# Side-chain changes in a minibinder against an archaeal DUF357 protein

The target was a DUF357 domain-containing protein from a Candidatus Aenigmatarchaeota archaeon, and the binder was an 89-residue helical miniprotein.

Target sequence: MPETEKQLKKETDKWLKKLKETASRIVILNDSEKVRNSVENIHAYIKDSEHFIEKKDFIRAFEAVVYAWGILETCERLDLIKTKNTI

Starting binder: MSKREELIAAVLEELEDLLEKFFDIFDVDEERRKELKKELRKEISRMLELAFENIGNGEEIIEKLRKGFRSGVKEQLSGFRFLRRFLRR

Predicted structure:
Amino acid sequence: MPETEKQLKKETDKWLKKLKETASRIVILNDSEKVRNSVENIHAYIKDSEHFIEKKDFIRAFEAVVYAWGILETCERLDLIKTKNTI
Amino acid sequence: MSKREELIAAVLEELEDLLEKFFDIFDVDEERRKELKKELRKEISRMLELAFENIGNGEEIIEKLRKGFRSGVKEQLSGFRFLRRFLRR
């Protein structure tokens, strides 16, 4: 297994861990079918990343994490969702 | 421009293409799109720079990442699923 693929896995795992924790704190601010679907897409990309990690396809795993982050950050900046600390 | 900088630019371009479809769905006006892409470019670029610094300058992995983000497989897994959920409504 190439050393660079091991490093990509490590970085993907780090991003994925933070993404899962952040996504678990999503609060929908604009409750609509479009926003609910966007939140579902975030979780679907998270599951895709986990699937690709299990398959040792770390490139596709990293891509899925990047897209999930992009959707999450966009939804938050559009005030469609927020991510709250647990309190 | 270094290979790492080219990869980061390519990733941001592909992400912004995906986000344009998202902006269309939510009817985001042009000025707001410019602001959002600027903010997201800054944040995601910073995260990618940190991530790729830890991976180093492995040109093989950088090239594979570039091809992955531009391949039809990426569109099938990310873009198609994204559009399908919105069109499903």

The site was mostly helical, with nonpolar target residues such as I59, F62, Y67, W69 and L78 lying among charged ones such as E11, K34, E63 and R77. All structures and binding effects were computed, and none was measured. Each candidate was made from the running best, initially the starting binder, and compared with it.

## 1. K74P/R81A

Binder K74, in a loop, lay against target Y67, while R81 in helix 4 grazed target N41 and D48. In silico, K74P/R81A should leave affinity about the same. Neither new residue kept a steady contact, suggesting that both long basic side chains were dispensable. The starting binder remained the running best.

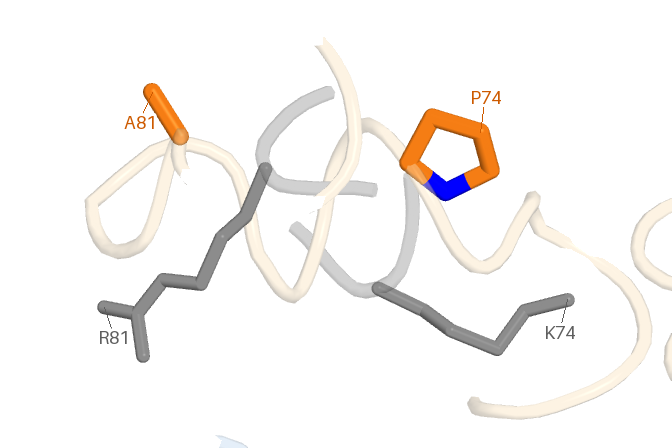
K74P/R81A, with the old binder overlaid on the new pose and no target residue near enough to draw; close-ups show old side chains gray, new ones orange and target residues blue. Dashes in these pictures mark polar contacts in a single prediction; only those that persist from model to model count as bonds in the text.

## 2. L40T/L65F

Binder L40 in helix 2 touched target E73, and L65 in helix 3 touched target I59. L40T/L65F was a predicted gain for binding and became the running best. T40 only brushed target G70 and T74, while F65 reached target F62 as well as I59. Fuller aromatic packing may have helped, as may removing a leucine from beside an acid, but neither change was tested alone.

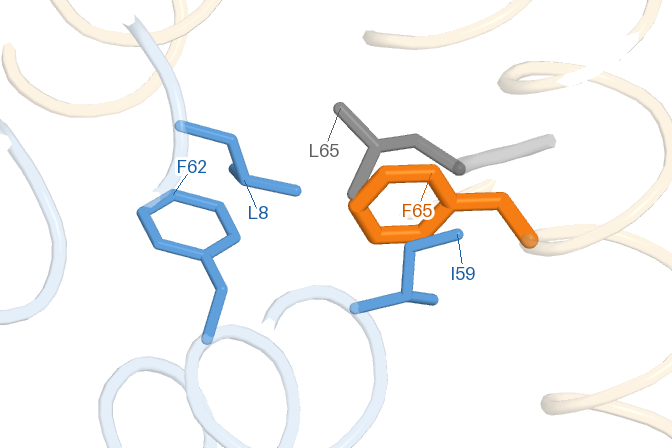
L65F with target L8, I59 and F62.

## 3. E14D/Q76M

Binder E14 in helix 1 grazed target Y67, and loop residue Q76 had no steady partner. Variant E14D/Q76M showed a computed loss in affinity and was dropped. D14 still grazed Y67, and M76 met target F52. However, binder F52 left target F62 and binder K64 left target I59, which may have outweighed the added contacts.

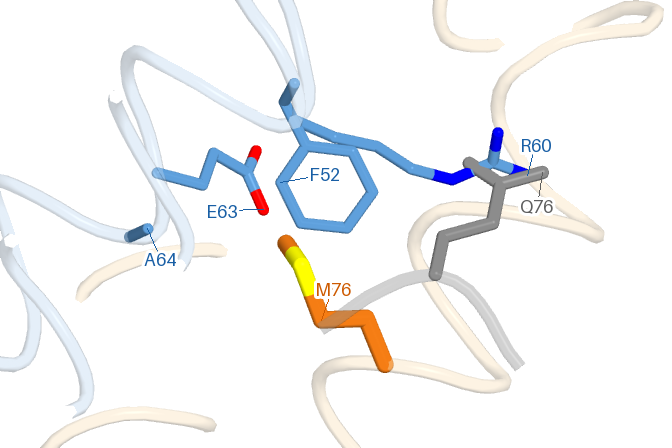
Q76M with target F52, R60, E63 and A64, the old binder overlaid on the new pose.

## 4. G56D

Binder G56, in the loop after helix 2, made no lasting target contact. The G56D variant was predicted to bind less tightly than the running best and was discarded. D56 hydrogen-bonded to target Q7 but sat near the like charge of target E3, and binder I55 lost target T4. Repulsion, or the loss of glycine's backbone freedom, plausibly cost more than the new bonding returned.

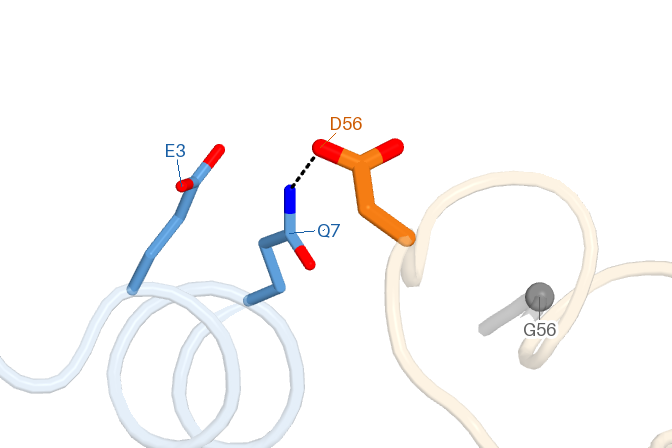
G56D with target E3 and Q7.

## 5. G68Y

Binder G68 in helix 3 made only glancing contact with target R60 and E63. In silico, G68Y should not appreciably alter affinity, and it was not kept. The tyrosine rested on target I59 and R60. The position evidently had room for a ring, although added bulk alone brought no clear benefit.

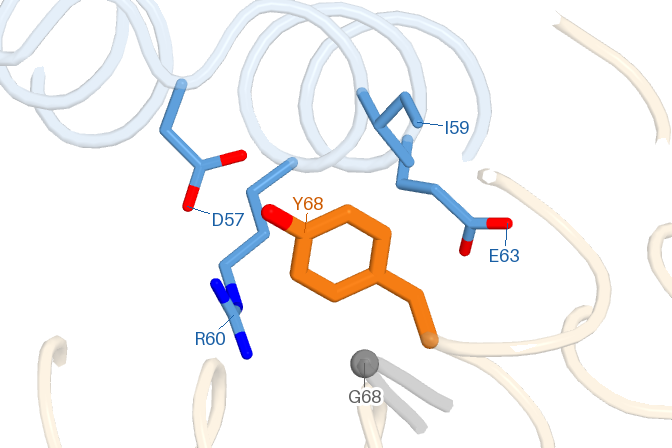
G68Y with target D57, I59, R60 and E63.

## 6. L18P

Binder L18, within helix 1, lay against target Y67. L18P was a large predicted loss for binding and was rejected. The model could not place this binder on the target with confidence. Proline lacks the amide hydrogen needed for helical hydrogen bonding, so it probably distorted the helix besides removing the leucine contact.

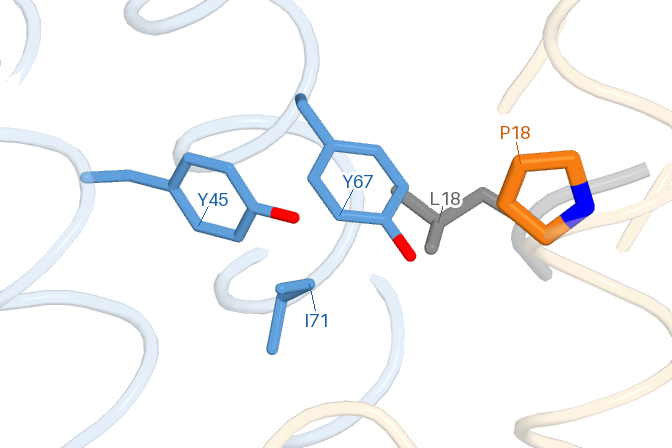
L18P with target Y45, Y67 and I71.

## 7. F26T/Q76L

Binder F26, at the end of helix 1, covered target K34, V35 and L80, while loop residue Q76 had no stable contact. Variant F26T/Q76L showed a large computed loss in affinity and was dropped. No reliable bound arrangement emerged. A small threonine may have left the patch under the ring unfilled, though Q76L could also have contributed.

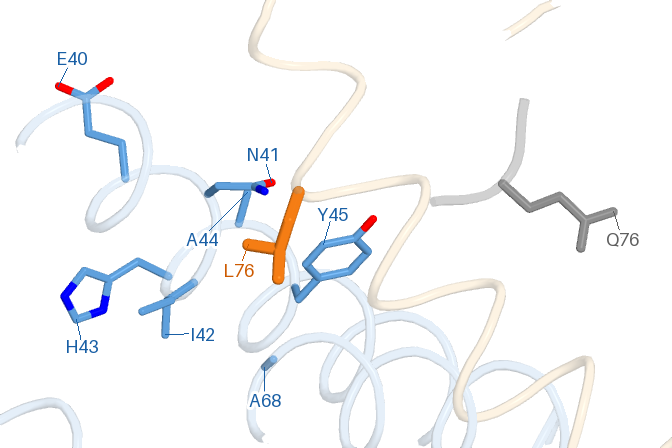
Q76L with target E40, N41, I42, H43, A44, Y45 and A68, the variant overlaid on the earlier design's pose.

## 8. Q76M/F80M

Binder Q76 lacked a steady partner, and F80 in helix 4 formed a backbone hydrogen bond with target Y45. The Q76M/F80M variant was expected to bind less tightly than the running best and was set aside. The binder shifted: M76 met target Y45 and Y67, M80 disengaged, and contacts with target T4, Q7 and I59 were lost. Both candidates containing Q76M fared worse, but neither isolated it.

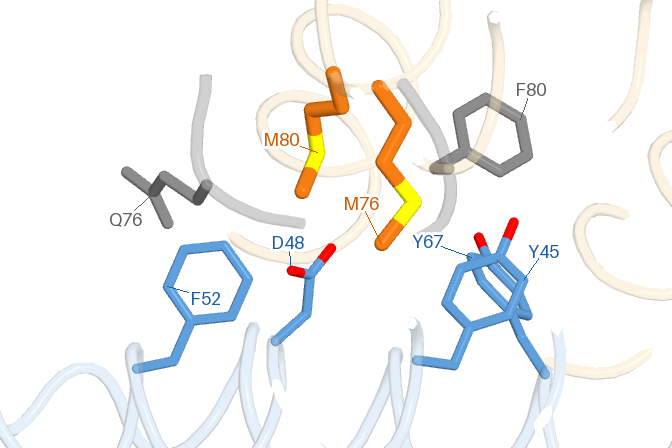
Q76M/F80M with target Y45, D48, F52 and Y67, the old binder overlaid on the new pose.

## 9. F22V/I25W

In binder helix 1, F22 spanned target I71, T74, C75 and L78, while I25 touched target K34 and formed a backbone hydrogen bond with it. In silico, F22V/I25W should lower affinity, and it was not retained. W25 preserved both interactions with K34, but V22 only skimmed target I71 and T74. Valine was probably too short for this largely nonpolar patch.

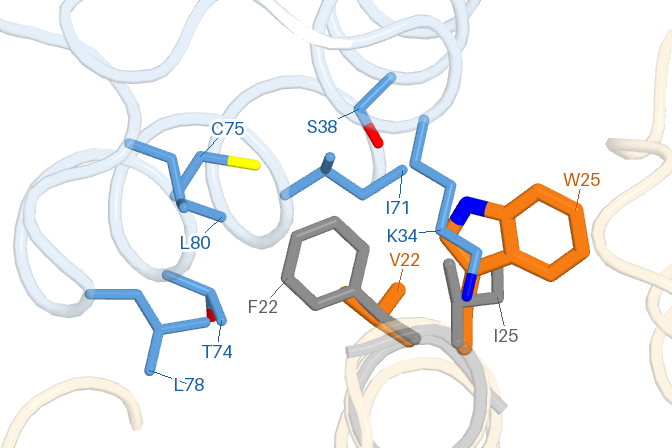
F22V/I25W with target K34, S38, I71, T74, C75, L78 and L80.

## 10. F26H/G68H

Binder F26 rested on target K34, V35 and L80, and G68 brushed target R60 and E63. F26H/G68H was a predicted gain for binding and became the running best.

H26 kept the phenylalanine's contacts and added a hydrogen bond to target S38. H68 lay against target I59, R60 and E63 and hydrogen-bonded to E63. Nearby, binder D27 formed a salt bridge with target K34. Histidine offers both a flat ring and polar nitrogens, which plausibly suited these mixed surfaces, although the two contributions were not separated.

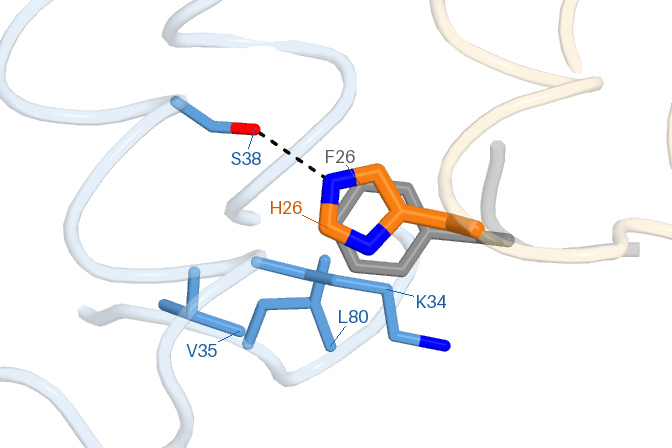
F26H with target K34, V35, S38 and L80.

## 11. R32Y

Binder R32 in helix 2 hydrogen-bonded to the backbone of target R77. In silico, R32Y should lower affinity sharply, and it was rejected. Y32 found no steady partner, and binder L15, L18 and L77 lost contacts, despite a new salt bridge between binder R85 and target D48. Arginine's long, flexible hydrogen-bond donor may have secured this edge of the interface in a way tyrosine could not.

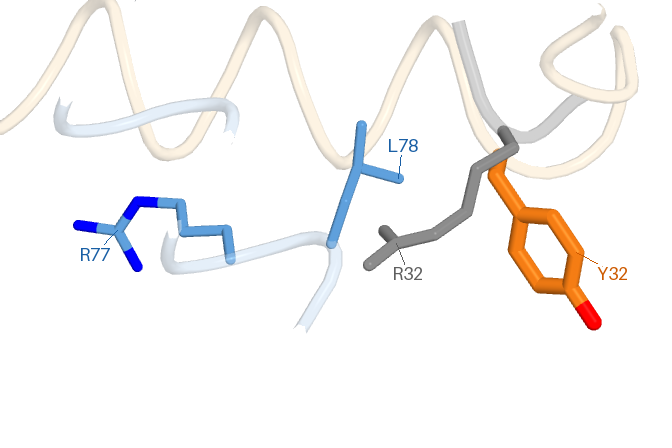
R32Y with target R77 and L78.

## 12. A51V/L77R

Binder A51 in helix 2 touched target F62, and loop residue L77 touched target F52, E63 and Y67. The A51V/L77R variant was predicted to bind about as well as the running best and was not adopted. V51 added target E11 and W15, whereas the new arginine had no lasting contact. Binder R81 also paired with target D48, so gains and losses may have cancelled.

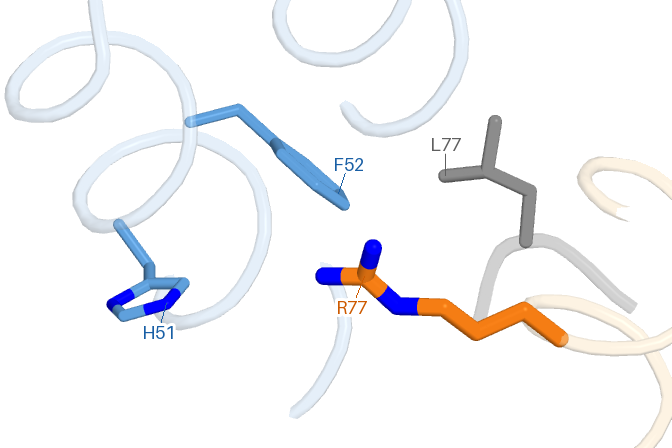
L77R with target H51 and F52, the old binder overlaid on the new pose.

## 13. F22L/E43D

Binder F22 covered target I71, T74, C75 and L78, while E43 in helix 2 formed a salt bridge with target R77 close to the acidic target E73. In silico, F22L/E43D should leave affinity essentially unchanged, so the running best stood. L22 retained I71, T74 and C75, and D43 kept both the bridge and the like-charged neighbor. Position 22 apparently needed nonpolar reach more than aromaticity.

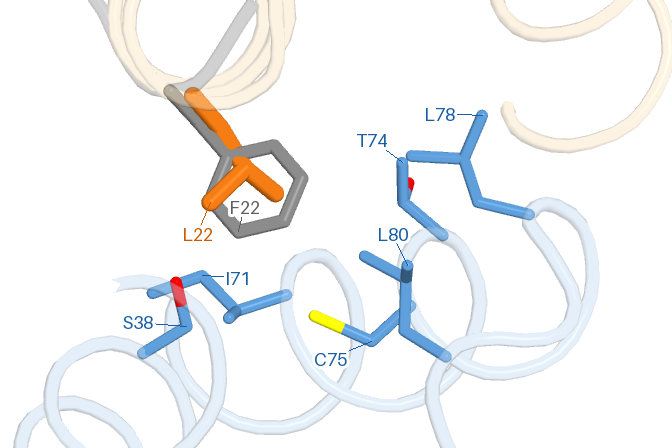
F22L with target S38, I71, T74, C75, L78 and L80.

## 14. F52I

Binder F52 in helix 2 rested against target F62. F52I was a large computed loss for binding and was discarded. No trustworthy pose was obtained. Isoleucine is also hydrophobic, so the ring's size and flat shape probably mattered, either against F62 or in supporting the binder's own fold.

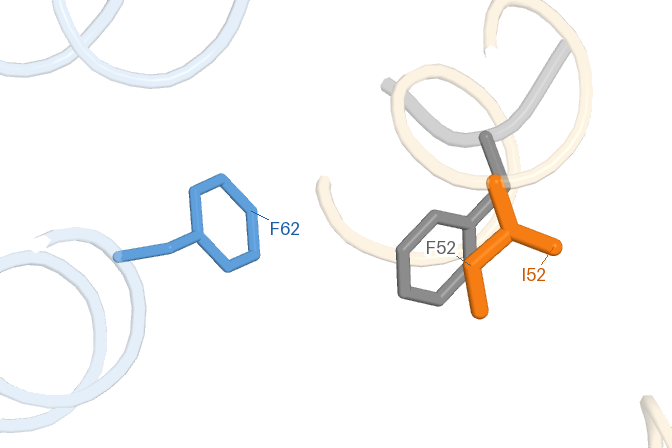
F52I with target F62.

## 15. L48H/F69V

Binder L48 in helix 2 touched target F62, and F69 in helix 3 touched target E63. Variant L48H/F69V showed a predicted loss in affinity and was dropped. H48 contacted target F62 and V66 and hydrogen-bonded to E63, but binder H68 lost its own bond to E63 and V69 fell out of contact. The variant seemingly traded one hydrogen bond for another while thinning the nonpolar packing.

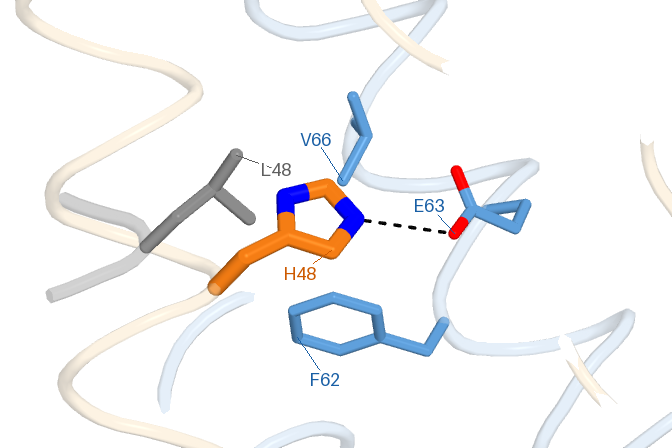
L48H with target F62, E63 and V66.

## 16. A51R

Binder A51 sat against target F62. The A51R variant was expected to bind far less tightly than the running best and was rejected. R51 touched target W15 and formed a salt bridge with target E11, but approached the positive target K14. The binder shifted, and its N54 lost a hydrogen bond to E11. Valine had been tolerated here alongside L77R, so arginine's length and charge were the likely problems.

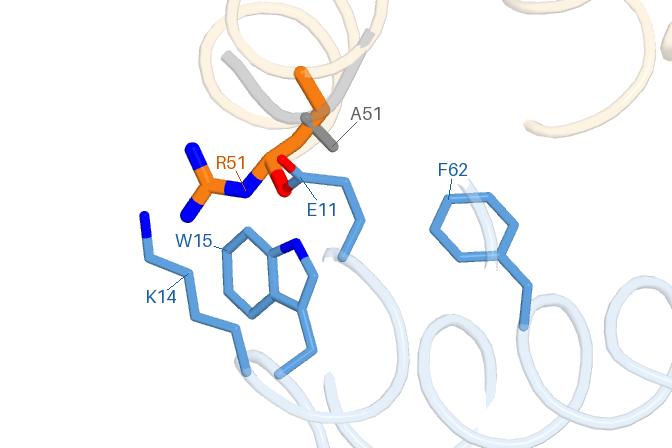
A51R with target E11, K14, W15 and F62.

## 17. V28K/H68Y

Binder loop residue V28 touched target L78, while H68 lay on target I59 and R60 and hydrogen-bonded to target E63. In silico, V28K/H68Y should greatly lower affinity, and it was not kept. The bound position was too uncertain to interpret. Tyrosine at 68 had been neutral on an earlier binder, which cast suspicion on placing lysine against nonpolar L78, though losing the histidine may also have mattered.

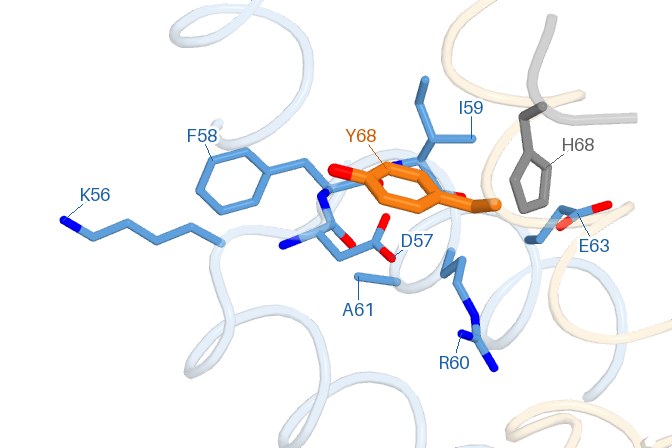
H68Y with target K56, D57, F58, I59, R60, A61 and E63, the variant overlaid on the earlier design's pose.

## 18. L36V

Binder L36 in helix 2 lay against target R77 and L78. L36V was a predicted gain for binding and became the running best. V36 kept both partners and added target T74. Binder F22, F23 and I44 also gained contacts with target S38, L78 and G70, respectively. The shorter side chain may have let helices 1 and 2 settle closer to the target.

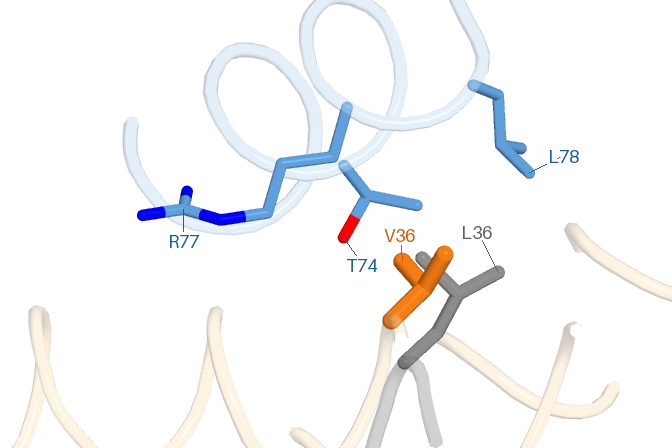
L36V with target T74, R77 and L78.

## 19. L18T/L83F

Binder L18 rested on target Y67, and L83 in helix 4 grazed target N41. Variant L18T/L83F showed a large computed loss in affinity and was rejected. T18 only brushed target Y45 and Y67. F83 met target N41 and I71, but binder G79 lost its backbone hydrogen bond to N41 and binder F82 left target E40. Weaker packing at 18, crowding at 83, or both could explain the result.

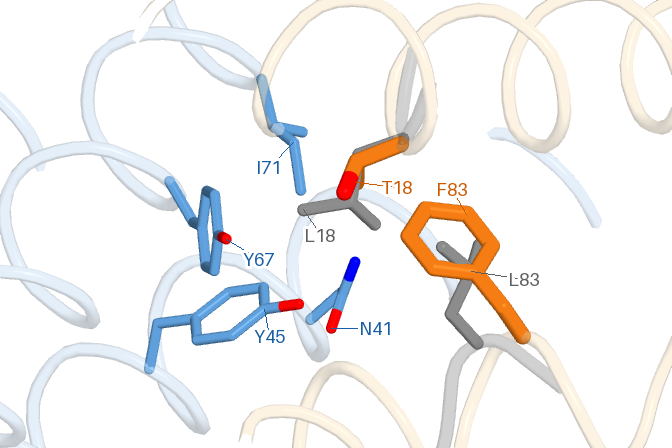
L18T/L83F with target N41, Y45, Y67 and I71.

## The best design and what the target favors

The best design was candidate 18, which carried F26H/L36V/L40T/L65F/G68H. Its interface was modelled with confidence, and it was predicted to bind far better than the starting binder.

Final binder: MSKREELIAAVLEELEDLLEKFFDIHDVDEERRKEVKKETRKEISRMLELAFENIGNGEEIIEKFRKHFRSGVKEQLSGFRFLRRFLRR

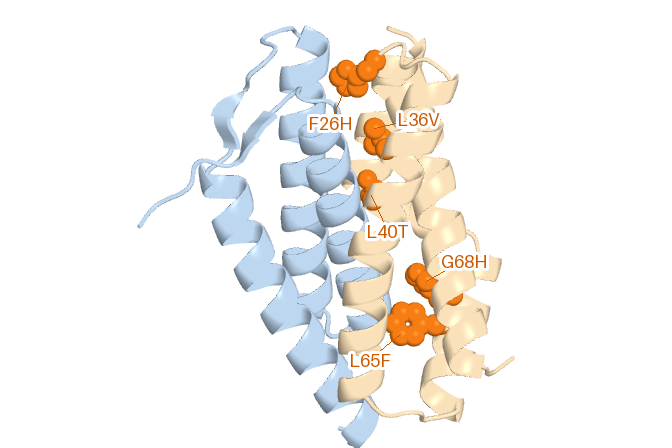
The whole final complex, with the target pale blue, the binder pale orange and side chains that differ from the start as orange spheres.

The predictions favored well-fitted nonpolar packing across the site. Around target F62 and I59, this meant phenylalanine at binder 52 and probably 65, leucine at 48 and a small residue at 51. Target Y67 was best served by keeping leucine at binder 18. The surface from target I71 to L78 suited phenylalanine or leucine at binder 22, a compact valine at 36 and probably valine at 28.

At the polar margins, the predictions favored arginine at binder 32 for the backbone of target R77, and either acid at 43 served its side chain. Histidines at binder 26 and 68 combined packing with hydrogen bonds to target S38 and E63, and threonine at 40 bonded to target T74 in the final model. Support for these three came only from paired changes.

The predictions disfavored proline within helix 1, an acid at binder 56 near target E3, and arginine at binder 51 near target K14. Small replacements at binder 18, 22 and 26, and nonpolar ones at 76, appeared only in candidates that fared worse, though usually beside another change. A new hydrogen bond or salt bridge tended not to help when established contacts were lost with it.